The target is a DUF3263 domain-containing protein from Mycobacteriaceae.

Target sequence: MRLDWYDRRILEFVVACGPCSQPTDEQTFACFGISAQRVMRRLDAVIDLDDTPGLPLGELDRGLLKRARALRV

Starting binder sequence: MSKIEKYREKGKEFLKEYAKRAKKLVEKAKANGDKFLGLSADEIIDNIVKGVVQNLTDFDIYQDPDLEDELEDLRDELKEFFKEEIDKLN

Nothing here has been assayed, and all structures and effects on binding are the predictions of a model.

Relative to the starting design, G51S makes the binder a poorer predicted partner for the target. Gly51 lies in the binder's second helix, in slight contact with the target's Tyr6 and Phe32. With serine there, the complex has no reliable modelled arrangement. Since glycine has no side chain, a plausible inference is that the helix passes too close to the target to admit even a small one. Gly51 stays.

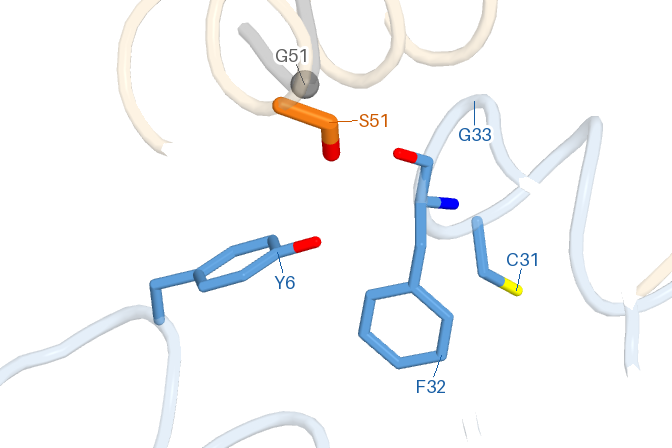
G51S beside the target's Tyr6, Cys31, Phe32 and Gly33, with the old side chain in gray, the new one in orange and target residues in blue. Here and below, any dashes link polar atoms that lie close in one sampled model; the text goes by what most predictions agree on, which may be fewer bonds.

The next design carries F36T and is predicted to bind about as tightly as the running best. Phe36, in a binder loop, rests against the target's Glu26, whereas the shorter threonine makes no lasting contact. An aromatic ring against an acidic side chain appears to contribute little, and the running best is unchanged.

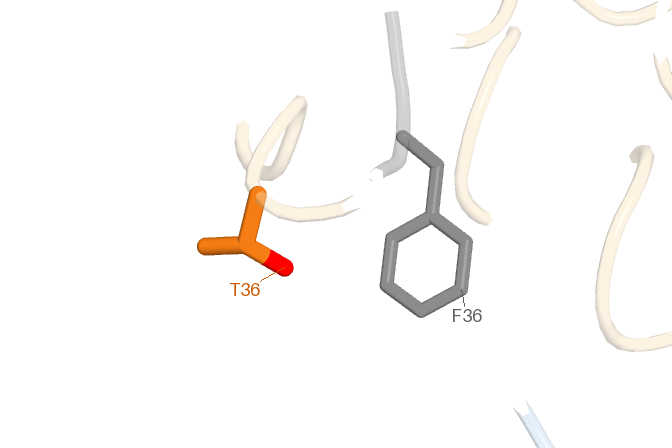
F36T, with the old binder laid onto the new pose and no target residue near enough to be drawn.

N55W is expected to give a worse binder. Asn55, in the binder's second helix, grazes the target's Tyr6, Ile34, Arg38 and Arg42, and with tryptophan the model cannot place the binder with confidence. The rigid double ring may be difficult to fit among these neighbours, though no dependable contacts are available to confirm this. Asparagine is retained.

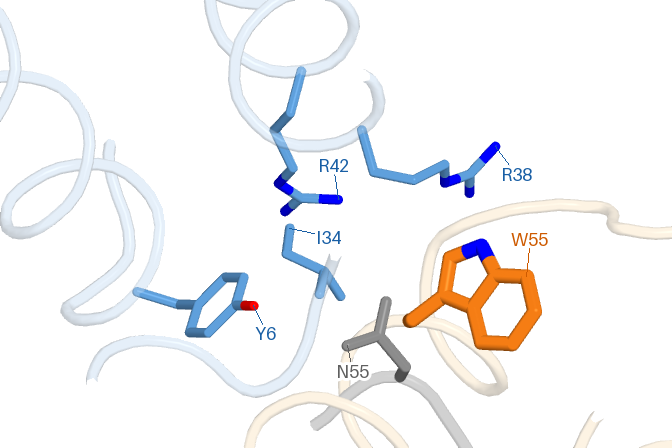
N55W with the target's Tyr6, Ile34, Arg38 and Arg42.

With L37N, the binder grips the target about equally well in the model. Leu37, in the binder's loop, lies against the target's Gln27, while asparagine only brushes Gln27 and Cys31. Elsewhere, the binder's Phe36 gains contact with the target's Ala30, and its Asn55 forms a hydrogen bond to Arg42. These gains may offset the weaker packing, and the substitution is not adopted.

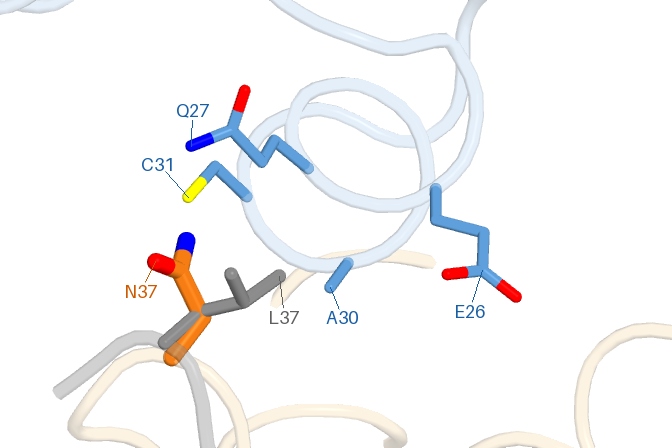
L37N with the target's Glu26, Gln27, Ala30 and Cys31.

For F36K, predicted affinity is essentially maintained. Lysine could in principle pair with the target's Glu26, but it finds no stable partner and the phenylalanine's packing is lost. The hydrogen bond from the binder's Asn55 to the target's Arg42 appears again. Taken with the threonine result, this suggests that position 36 is tolerant. Phe36 remains.

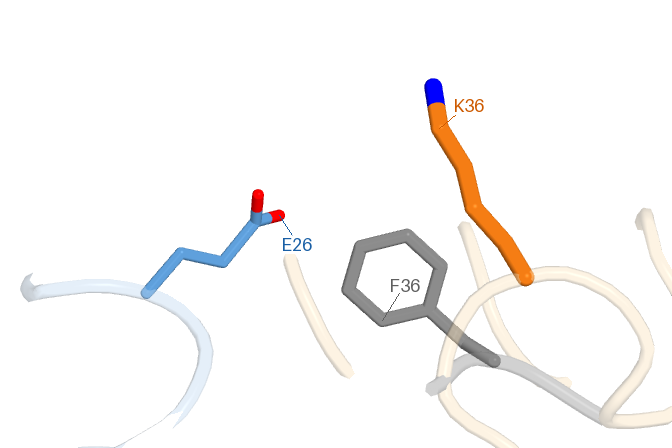
F36K with the target's Glu26.

Compared with the running best, I48M yields a better predicted binder. Ile48, in the binder's second helix, sits against the target's Phe29, and the longer, unbranched methionine keeps that contact while reaching Gly33. The binder's Asn55 now packs against the target's Ile34, and its Phe59 against Arg42. The binder's Asp58 exchanges its salt bridge with Arg42 for a backbone hydrogen bond. A flexible side chain at position 48 may let the helix settle more favorably, and this design becomes the running best.

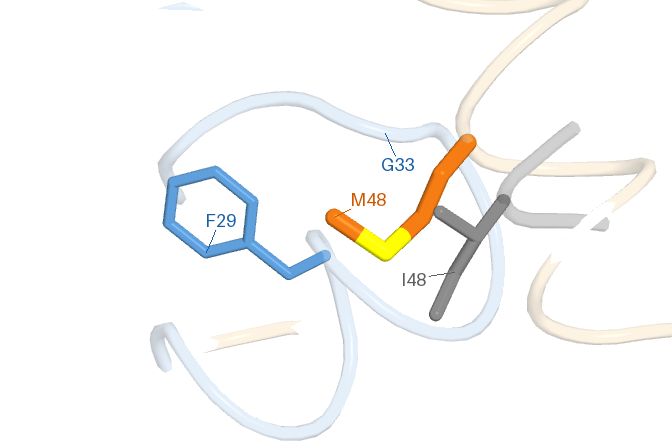
I48M with the target's Phe29 and Gly33.

When I44V is evaluated, the computed binding is about as tight as that of the running best. Isoleucine and valine at this position in the binder's second helix both contact the target's Ala30. The extra carbon of isoleucine seems unnecessary for that contact, but removing it offers no advantage, so Ile44 is kept.

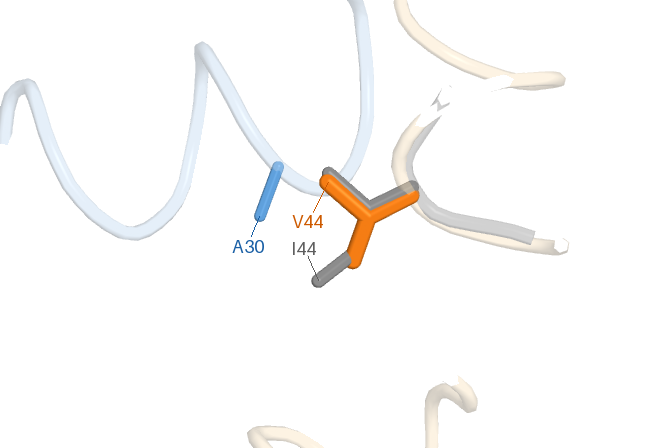
I44V with the target's Ala30.

M48Q is predicted to be a roughly neutral change. Glutamine only skims the target's Phe29, Ala30 and Gly33, where methionine packs against Phe29 and Gly33. The binder also loses the contacts of Tyr18, Ile44 and Tyr62 with the target's Phe29, Ala30 and Leu55, respectively. These losses do not explain the level outcome. Both side chains are long, flexible and unbranched near the backbone, so shape may matter more here than hydrophobicity. Met48 is retained.

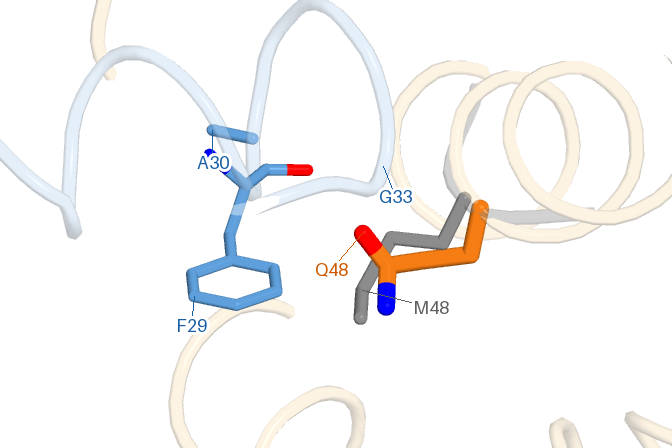
M48Q with the target's Phe29, Ala30 and Gly33.

With G51V, the modelled grip on the target is far worse. In the running best, the binder's Gly51 lightly touches the target's Tyr6, Phe32, Gly33 and Ile34, and valine leaves the complex without a trustworthy pose. Both polar serine and nonpolar valine are thus disfavored, which points to a lack of room as the likely cause. Glycine stays.

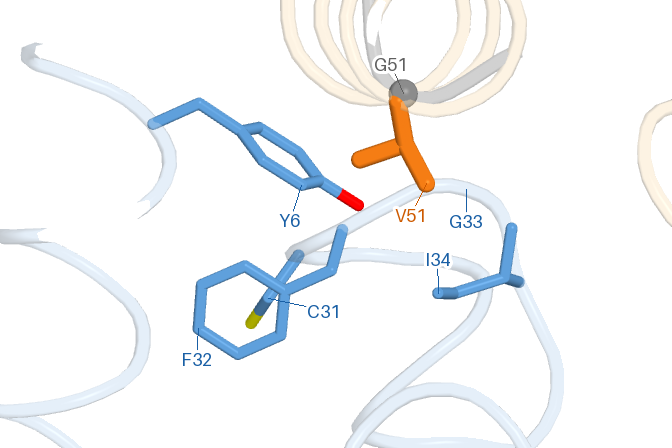
G51V, with the variant laid onto the earlier design's pose, beside the target's Tyr6, Cys31, Phe32, Gly33 and Ile34.

For K28I, expected affinity is little changed. Lys28, in the binder's first helix, forms a salt bridge with the target's Glu26, whereas isoleucine has no persistent contact. The binder's Phe36 also leaves Glu26, and its Glu68 gains a hydrogen bond to the target's Trp5. The salt bridge seems dispensable, perhaps because water competes for such charges, but the substitution is not carried forward.

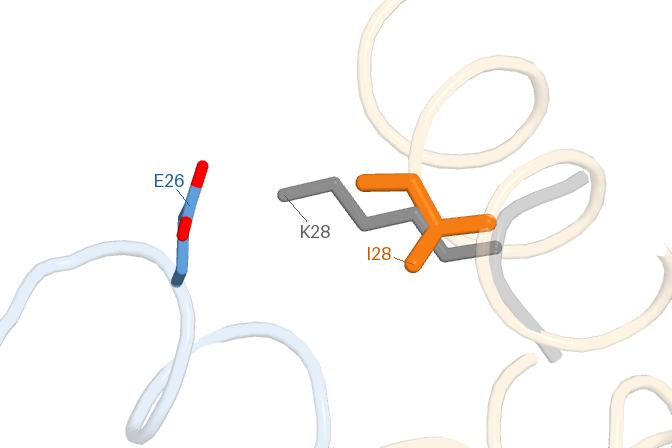
K28I with the target's Glu26.

Relative to the running best, D58W gives a binder of equivalent predicted strength. Asp58, in the loop after the binder's second helix, hydrogen-bonds through its backbone to the target's Arg42. Tryptophan instead bonds to the target's Asp7 and lies against Arg42, Ala45 and Leu49, while the binder's Gln54 gains a backbone hydrogen bond to Arg42. However, the binder's Phe59 loses contact with Arg42, Ala45 and Val46. One aromatic residue appears simply to displace another, and the running best stands.

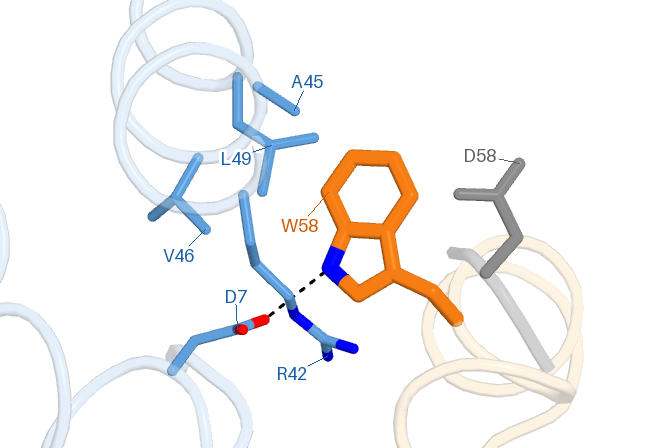
D58W with the target's Asp7, Arg42, Ala45, Val46 and Leu49.

The design bearing N55Y is computed to bind about as tightly as the running best. The binder's Asn55 now hydrogen-bonds to the target's Tyr6 and contacts Ile34, and tyrosine trades both for packing against Arg38. The binder's Gln54 loses a hydrogen bond to the target's Asp4 but meets Arg42, with which Asp58 regains its salt bridge. The exchange appears even, and it shows that the earlier tryptophan result does not extend to every aromatic residue. Asn55 is kept.

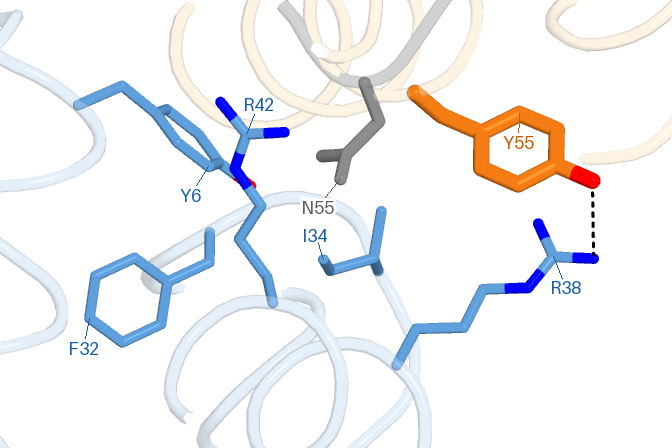
N55Y with the target's Tyr6, Phe32, Ile34, Arg38 and Arg42.

N47I is predicted to give a worse binder than the running best. Asn47, in the binder's second helix, hydrogen-bonds to the backbone of the target's Ala30 and contacts Cys31. Isoleucine packs against Cys31 and Phe32 but cannot make that bond, and the binder's Leu39 and Ile44 both leave Ala30. The backbone hydrogen bond from the binder's Asp58 to the target's Arg42 also disappears, although Gln54 gains one. In this sequence the losses seem to outweigh the new packing, and the substitution is set aside.

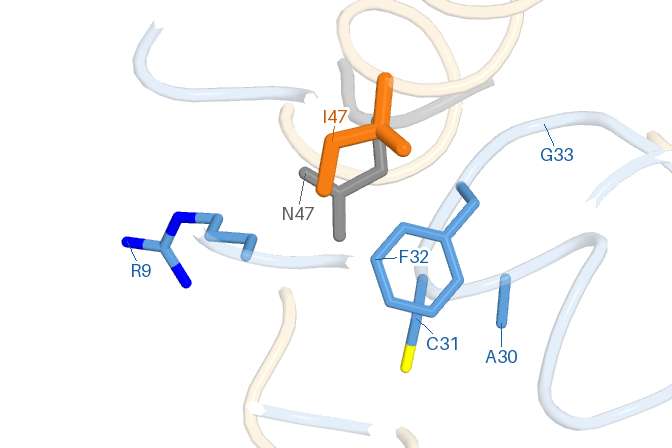
N47I with the target's Arg9, Ala30, Cys31, Phe32 and Gly33.

With I61N, the binder is expected to hold the target about as well as before. Ile61, in the binder's third helix, lies against the target's Asp4, which asparagine scarcely reaches. The binder's Asp58 loses its backbone bond to the target's Arg42, and its Tyr62 loses contact with Leu55. The contacts do not reveal why these losses cost so little. Ile61 remains.

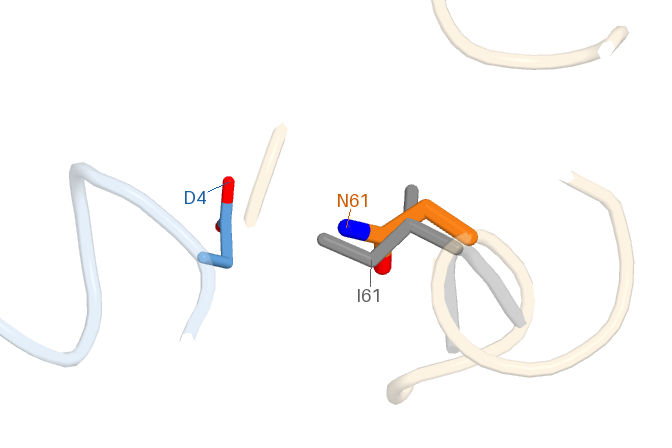
I61N with the target's Asp4.

For D58G, predicted affinity improves. Glycine preserves the backbone hydrogen bond to the target's Arg42, which requires no side chain. Elsewhere, the binder's Glu68 gains a hydrogen bond to the target's Trp5, and its Tyr62 leaves Leu55. Glycine may let the loop turn with less strain while leaving space for the neighbouring Phe59, which tryptophan displaced, although the contacts alone do not establish this. The new running best carries I48M+D58G.

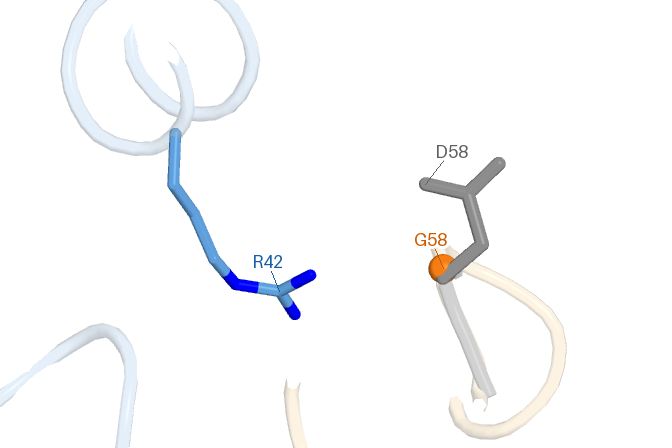
D58G with the target's Arg42.

Relative to this running best, N47I makes the binder a better predicted partner for the target. As before, isoleucine gives up the hydrogen bond to the target's Ala30 and packs against Cys31 and Phe32, while the binder's Leu39 and Ile44 leave Ala30. This time the binder's Phe36 reaches Ala30, its Leu37 reaches Cys31, and its Lys50 forms a salt bridge with the target's Asp4, although Gln54 loses contact with Trp5. The two N47I designs differ only at position 58, so the reversal depends on D58G. A more flexible loop may allow the binder to accommodate isoleucine while keeping its backbone bond to Arg42. The running best becomes N47I+I48M+D58G.

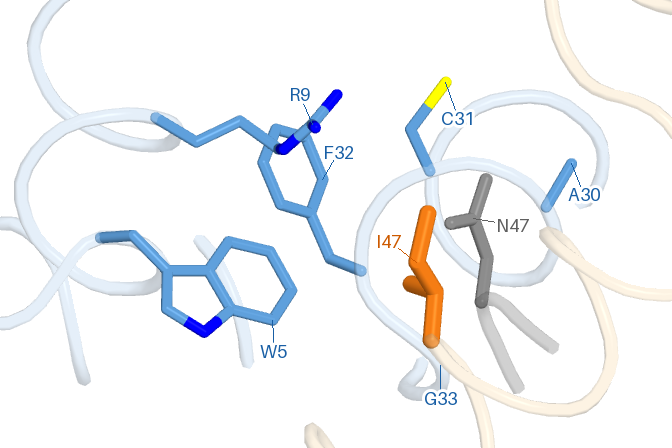
N47I with the target's Trp5, Arg9, Ala30, Cys31, Phe32 and Gly33.

When F59L is evaluated, the modelled binding is looser than that of the running best. Phe59, in the binder's third helix, covers the target's Arg42, Ala45, Val46 and Leu49, whereas leucine reaches only Ala45 and Leu49. The binder gains contacts from Phe14 to the target's Arg38 and from Ile47 to Trp5 and Tyr6, but loses others, including Asn55's hydrogen bond to Tyr6. The broad ring probably spans this helical surface better than leucine can, and Phe59 is retained.

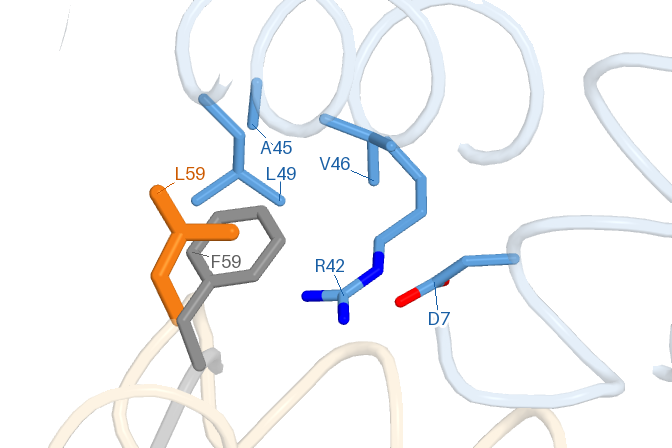
F59L with the target's Asp7, Arg42, Ala45, Val46 and Leu49.

Q63F is expected to give a better binder. Gln63, in the binder's third helix, has no consistent contact with the target, but phenylalanine packs against Leu55 in a target loop. Covering this nonpolar side chain plausibly extends the hydrophobic interface beyond the patch held by the binder's Phe59. The substitution joins the running best.

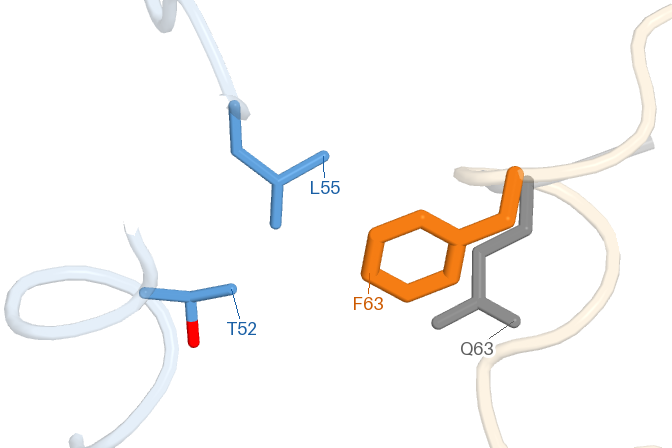
Q63F with the target's Thr52 and Leu55.

With K50H, the predicted grip on the target is worse. Lys50, in the binder's second helix, lies along the target's Trp5 and Tyr6 and forms a salt bridge with Asp4. Histidine keeps the packing but offers Asp4 only a hydrogen bond. Because histidine is shorter and mostly uncharged at neutral pH, loss of the charge pair is the likely cause. Lys50 stays.

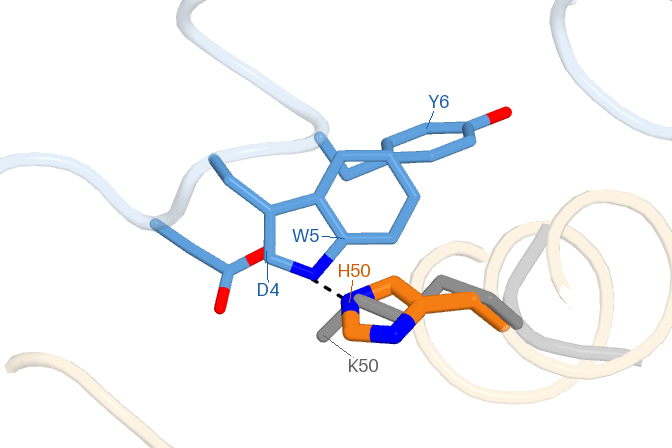
K50H with the target's Asp4, Trp5 and Tyr6.

The best design overall is N47I+I48M+D58G+Q63F. It is predicted to bind far better than the starting design, and its interface is modelled with confidence.

Final binder sequence: MSKIEKYREKGKEFLKEYAKRAKKLVEKAKANGDKFLGLSADEIIDIMVKGVVQNLTGFDIYFDPDLEDELEDLRDELKEFFKEEIDKLN

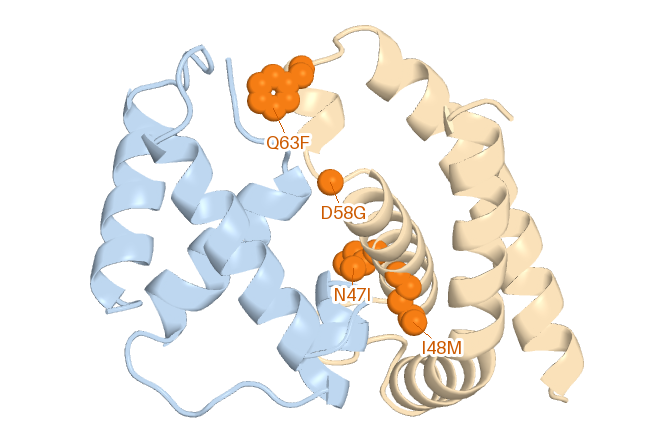
The whole final complex, with the target in pale blue, the binder in pale orange and the side chains that differ from the start as orange spheres.

The predictions favor a binder whose second helix lies close against the target, with glycine at position 51 facing the target's Tyr6 and Phe32 to Ile34. Nearby, they favor a long, flexible side chain such as methionine at 48, over the target's Phe29 and Gly33, and lysine at 50, packing on Trp5 and Tyr6 and pairing with Asp4. Isoleucine at 47 suits the target's Cys31 and Phe32, but is favored only together with glycine at 58, whose backbone bonds to Arg42. In the binder's third helix, phenylalanine is preferred at 59, across the target's Arg42, Ala45, Val46 and Leu49, and at 63, against Leu55. The binder's Gln54 and Tyr62 add hydrogen bonds to the target's Asp4 and Asp7, and its Tyr18, Arg21 and Leu25 surround Phe29, although none of these binder positions is tested by substitution.

Binder positions 28, 36, 37, 44 and 61 tolerate the substitutions tried without predicted gain. The predictions argue against adding a side chain at 51, placing tryptophan at 55, shrinking the ring at 59 to leucine, replacing the charged lysine at 50 with histidine, and introducing isoleucine at 47 while aspartate remains at 58.